The target was a putative molybdenum carrier from bacteria.

Target sequence: MTKILKIVSGGQMGVDRAALDFAISRGIEHGGWVPKGRKAEDGTIPACYRVTETRTSKYSERTRRNVLDSDGTLIVFDATMSGGTALTYSLAVEREKPVLPINVGETRAEDAAKVICSWIRQNRIRVLNIAGPRESQSPGIYRKCYQVLEKTFNH

Starting binder sequence: MKISEEDKEFKKEFLRAFRKFEKKHPERTEKILKKAIEKGVDPKVLKKFRKASRKIEAEDLNLSEEVFKVVDKELFKALIEAMQEV

All structures and binding effects described here were computed rather than measured, and experiments might show otherwise.

## Variant 1: F10L

The binder mutation F10L was predicted to be deleterious relative to the starting design. In the binder's first helix, F10 had rested against target Y59, S60, G83, G84 and L87, whereas leucine reached only S60 and G84. Although binder E13 gained a contact with target S60, the smaller side chain probably could not replace a flat ring covering the exposed, glycine-rich surface.

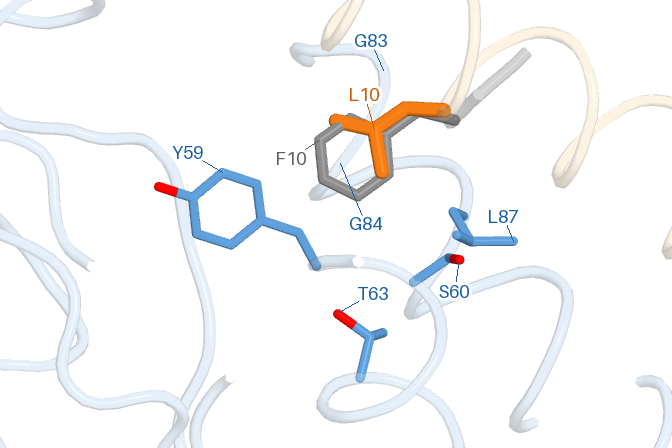
F10L is shown near target Y59, S60, G83, G84 and L87, with the old side chain gray, the new one orange and target residues blue. Throughout, dashed lines are the polar contacts of just the one model drawn; the description keeps to bonds found in a majority of the models.

## Variant 2: K77A, M83R

Together, K77A and M83R in the binder's fifth helix gave a large predicted loss. K77 had only grazed the target, while A77 contacted target T80. Position 83 exchanged target Y89 for V93. Binder K73 and I80 gained contacts, but F76 lost target S82 and G83, and Q84 lost Y89. A charged arginine may have suited this largely nonpolar patch poorly, although K77A could also have contributed.

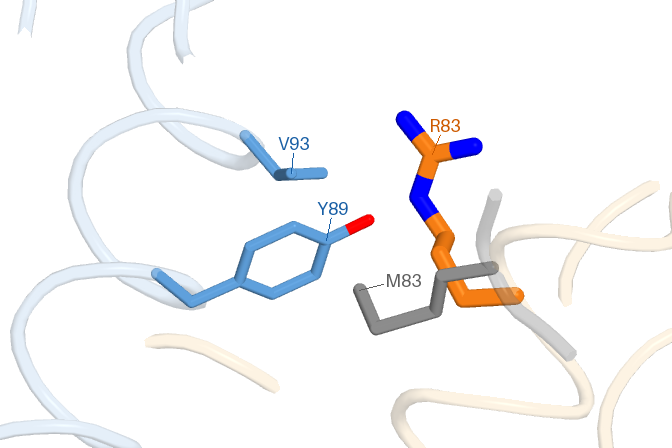
M83R is shown with target Y89 and V93.

## Variant 3: E6K, F10R, F14R, K73A

The combination of E6K, F10R, F14R and K73A was computed to be strongly unfavorable, and no reliable binding arrangement emerged. In the running best, still the starting design, binder E6 formed a salt bridge with target R134, F10 covered the patch around target G83 and G84, and F14 lay against target A86 and S90. K73 made only marginal contact. Reversing the charge at position 6 and replacing both rings with cations were plausible causes, but their effects could not be separated.

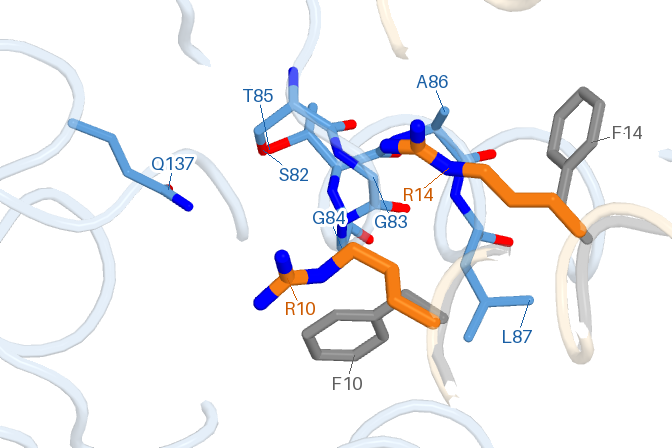
F10R and F14R are shown near target G83, G84, A86 and L87, with the variant superimposed on the earlier design's pose.

## Variant 4: E9T, K20H

With E9T and K20H, the design was expected to be a much weaker binder. Its position on the target became uncertain. Binder E9 had contacted target K58 and hydrogen-bonded to S60, while binder K20 had touched target E94 and sat near the like-charged R64. Any relief of that repulsion was apparently outweighed, perhaps because threonine lacked the carboxylate that suited S60 or because histidine complemented E94 less well.

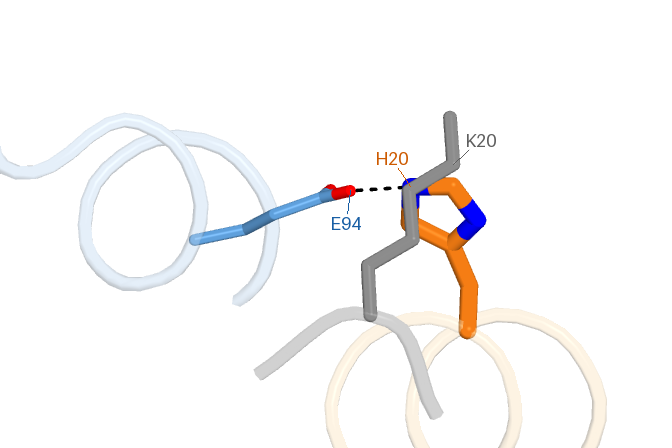
K20H is shown beside target E94.

## Variant 5: F14Y, I80P

F14Y with I80P was predicted to destabilize the complex severely. The variant could not be placed with confidence. Binder F14 had contacted target A86 and S90, and binder I80 had lain against target M81 and Y89. Proline lacks the backbone NH needed for helical hydrogen bonding and may have distorted the fifth helix, but the added tyrosine hydroxyl could not be excluded as a cause.

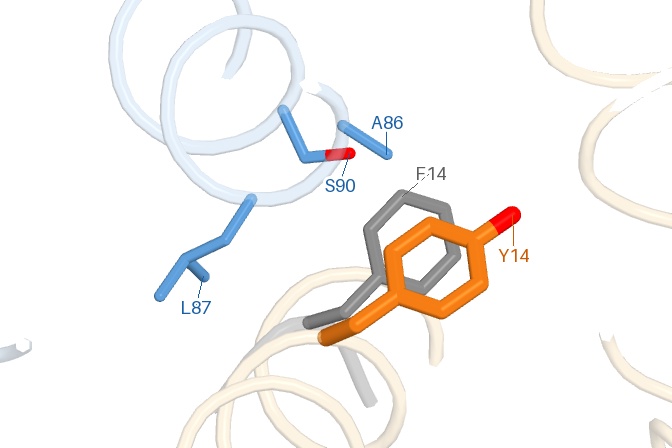
F14Y is shown with target A86, L87 and S90.

## Variant 6: E13N

A large predicted loss followed the single mutation E13N, which left the binding mode unresolved. Binder E13, in the first helix, had formed a salt bridge with target R64 while leaning on L87. Asparagine is shorter and uncharged, so the result suggested that polarity alone could not replace glutamate's charge and reach.

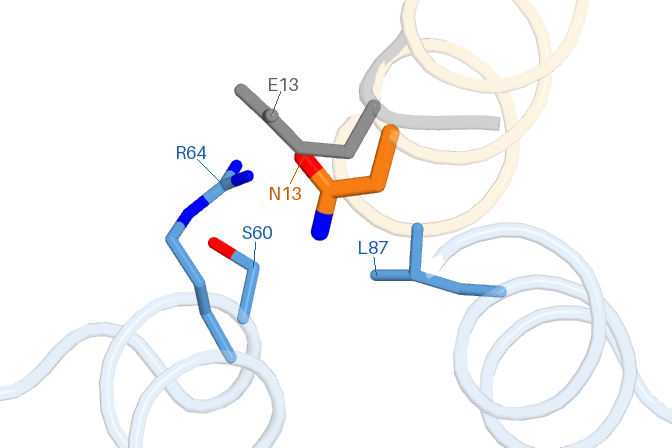
E13N is shown near target S60, R64 and L87, with the variant overlaid on the earlier design's pose.

## Variant 7: F10H, E13A, F14A, Q84D

Introducing F10H, E13A, F14A and Q84D was predicted to be highly deleterious. No dependable model of the complex resulted. The mutations removed both phenylalanines from the first helix's central contact patch, eliminated the carboxylate paired with target R64, and put a short acid where binder Q84 had touched target Y89 and P101. Reduced nonpolar coverage and the missing salt bridge probably both mattered, though neither was isolated.

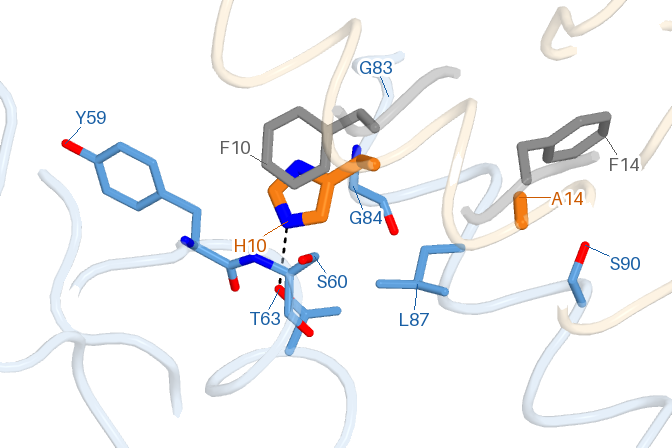
F10H and F14A are shown with target Y59, S60, G83, G84, L87 and S90.

## Variant 8: E13F

On its own, E13F was computed to be very unfavorable, and the binder's placement was again uncertain. Phenylalanine offered nonpolar surface for target L87 but no charge for R64. Since a small polar residue and a large aromatic one had both fared badly here, loss of the salt bridge was the simplest shared explanation.

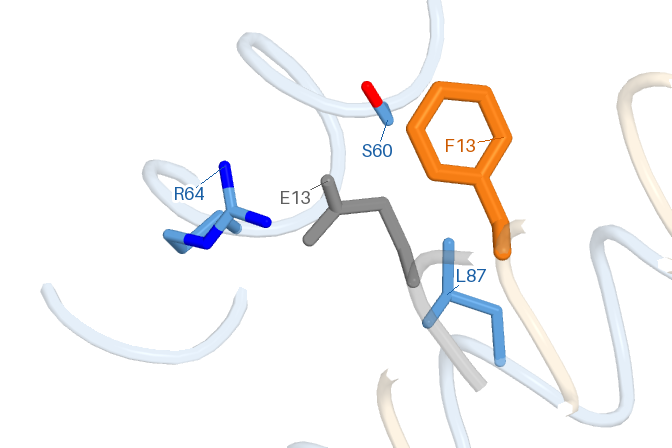
E13F is shown beside target S60, R64 and L87.

## Variant 9: E6Q, F76Y

The pair E6Q and F76Y was predicted to be neutral and was not carried forward. Binder Q6 stayed against target Y59 but lost the salt bridge to R134. In the fifth helix, Y76 preserved phenylalanine's contacts with target M81, S82, G83 and A86, and binder I80 also reached A86. The R134 pairing thus appeared less important than the R64 pairing, unless F76Y had offset its loss.

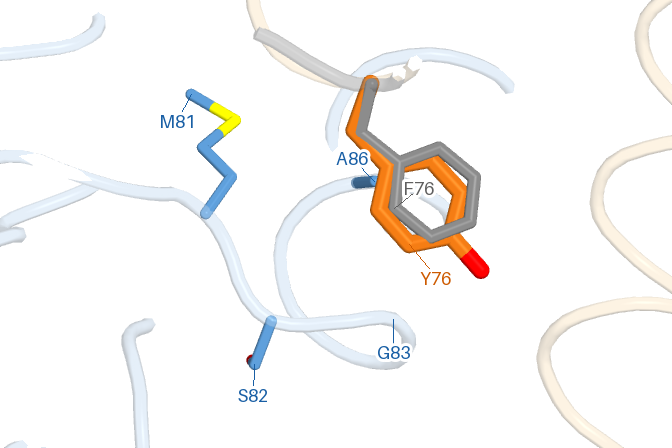
F76Y is shown with target M81, S82, G83 and A86.

## Variant 10: E9D

The mutation E9D was predicted to be beneficial, and this variant became the running best. Binder E9 had touched target K58 and S60, with a hydrogen bond to the latter. Aspartate retained hydrogen bonding to S60 and additionally engaged its backbone. The shorter side chain probably held the same charge at a better distance from this helical residue, with less flexibility to surrender on binding.

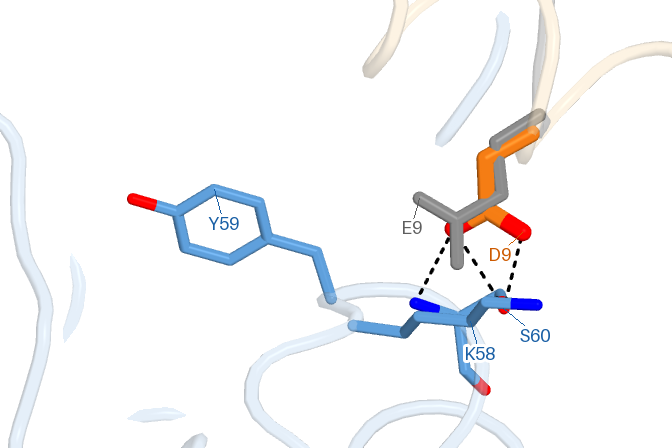
E9D is shown with target K58, Y59 and S60.

## Variant 11: I80E

Adding I80E to the running best was predicted to destabilize the complex markedly. Glutamate still touched target M81 and Y89, as isoleucine had. Binder K77 gained target T80, while binder F76 lost M81. These modest shifts did not explain the size of the effect. More likely, placing a carboxylate against methionine and an aromatic ring carried a desolvation cost that no salt bridge repaid.

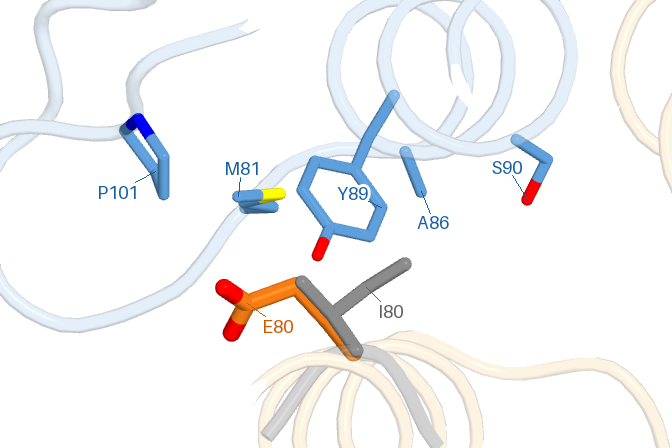
I80E is shown among target M81, A86, Y89, S90 and P101.

## Variant 12: D7E, M83Y

D7E and M83Y together yielded a predicted gain, and both joined E9D in the running best. Position 7, in the first helix, went from no steady contact to brushing target G83. Y83 kept methionine's contact with target Y89 and extended to V93. Elsewhere, binder H25 hydrogen-bonded to target E96 and binder I80 reached A86, although D9 lost its bond to the target S60 backbone. Broader coverage by the tyrosine ring was an attractive explanation, but neither mutation was tested alone.

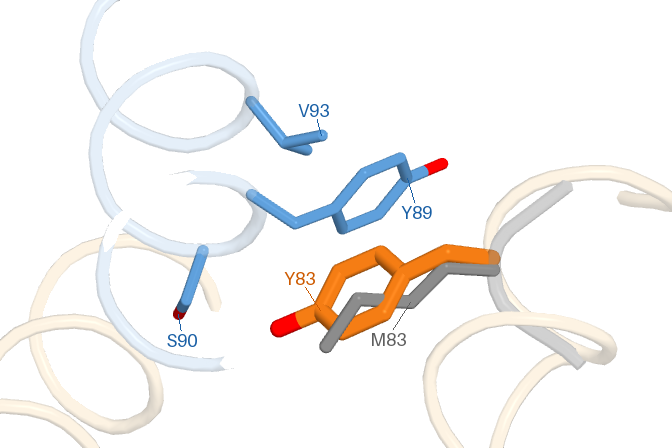
M83Y is shown with target Y89, S90 and V93.

## Variant 13: A17V, D72N, K73E, I80V

The variant carrying A17V, D72N, K73E and I80V was expected to be a stronger binder than the running best, and all four mutations were retained. In the first helix, A17 had touched only target S90, whereas valine also reached L91 and E94. Loop position 72 had no steady target contact before or after. Position 73 moved from target T80 to M81 and S82, and V80 preserved isoleucine's contacts with M81, A86 and Y89.

Binder D9 regained the target S60 backbone bond and E13 also touched S60, while the bond from binder H25 to target E96 disappeared. Valine at position 17 may have filled space that alanine left empty, but the predicted gain belonged to the group.

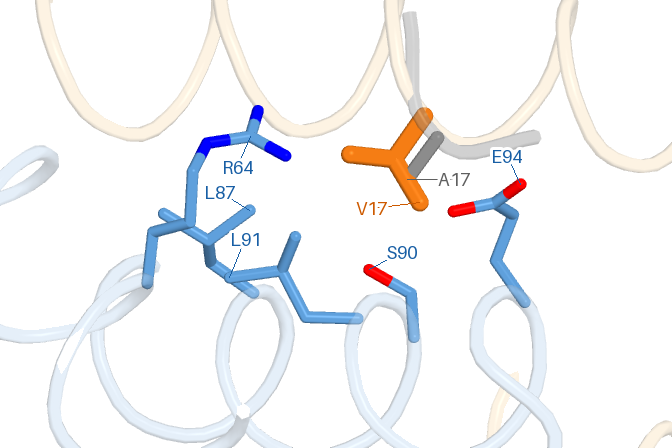
A17V is shown near target R64, L87, S90, L91 and E94.

## Variant 14: E7F, F14Y, E73Y, V80E

Combining E7F, F14Y, E73Y and V80E produced a large predicted loss. Neither F7 nor Y73 contacted the target steadily, and Y14 only skimmed target L87 and S90, where phenylalanine had sat against A86 and S90. E80 touched target Y89 and formed a backbone hydrogen bond with it, but lost M81 and A86. Binder F76 lost target S82, and binder K20 no longer lay near target R64. The outcome agreed with the earlier predicted penalty for glutamate at position 80, although the other mutations may have added to it.

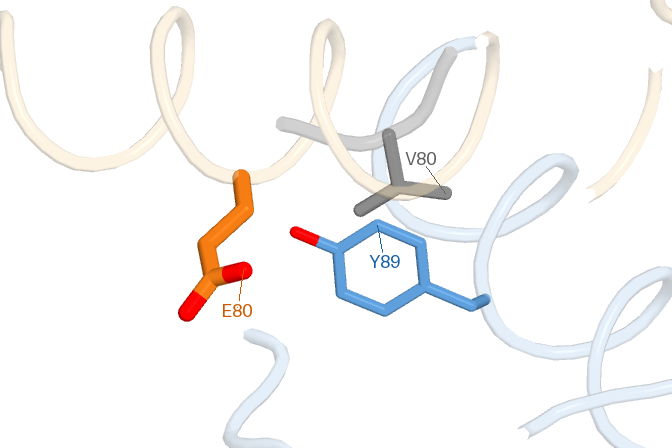
V80E is shown beside target Y89, with the previous binder superimposed on the new pose.

## Variant 15: E73K

The reversion E73K was computed to make essentially no difference, so the running best kept E73. Glutamate had contacted target M81 and S82, while lysine only grazed M81. Tolerance of either charge suggested that this position was peripheral and that K73E had contributed little to the predicted gain in variant 13.

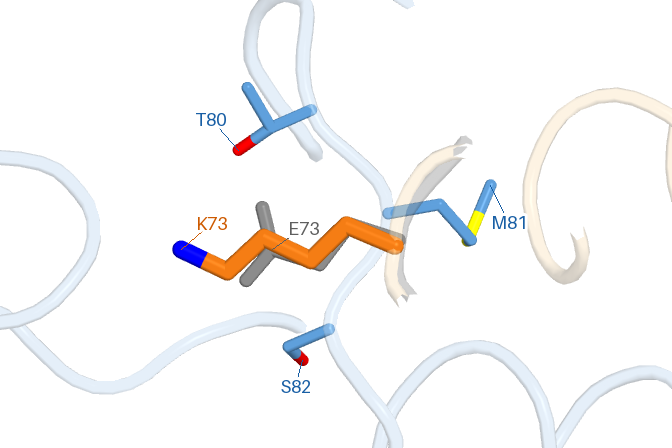
E73K is shown with target T80, M81 and S82.

## Final design and target preferences

Variant 13 was the best design overall, carrying D7E, E9D, A17V, D72N, K73E, I80V and M83Y. Its interface was modelled with confidence, and it was expected to be a much stronger binder than the starting design.

Final binder sequence: MKISEEEKDFKKEFLRVFRKFEKKHPERTEKILKKAIEKGVDPKVLKKFRKASRKIEAEDLNLSEEVFKVVNEELFKALVEAYQEV

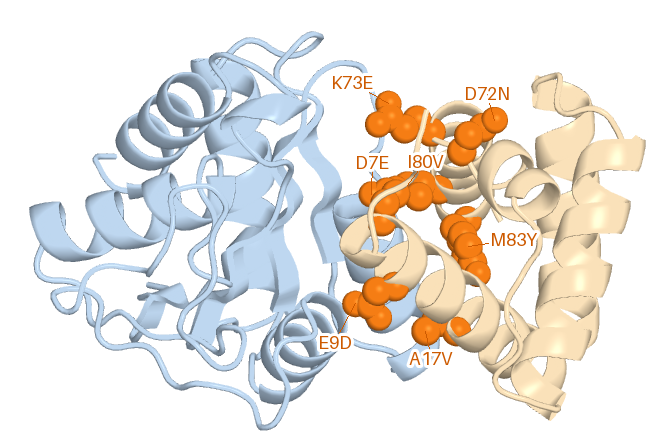
The whole final complex is shown with the target pale blue, the binder pale orange and side chains differing from the start as orange spheres.

The predictions favored an interface carried by the binder's first and fifth helices. On the first, single mutations supported aspartate at position 9 to hydrogen-bond with target S60, phenylalanine at 10 to cover the surface around target G83 and G84, and glutamate at 13 to pair with target R64. F14 against target A86 and S90, and V17 against S90, L91 and E94, completed this face, though they were varied only in combinations. Binder K24 supplied a salt bridge to target E94 but was never varied.

On the fifth helix, the predictions favored an aromatic ring at 76 over target M81 to A86, an aliphatic residue such as valine or isoleucine at 80 against target M81 and Y89, and, more tentatively, tyrosine at 83 across target Y89 and V93. Position 73 accepted either charge, and position 6 appeared to tolerate glutamine. The clearest changes to avoid were shrinking F10 to leucine, removing the carboxylate at 13 and placing an acid at 80. Proline at 80, arginine at 83 and replacements of F14 were also suspect, although each appeared only alongside other mutations.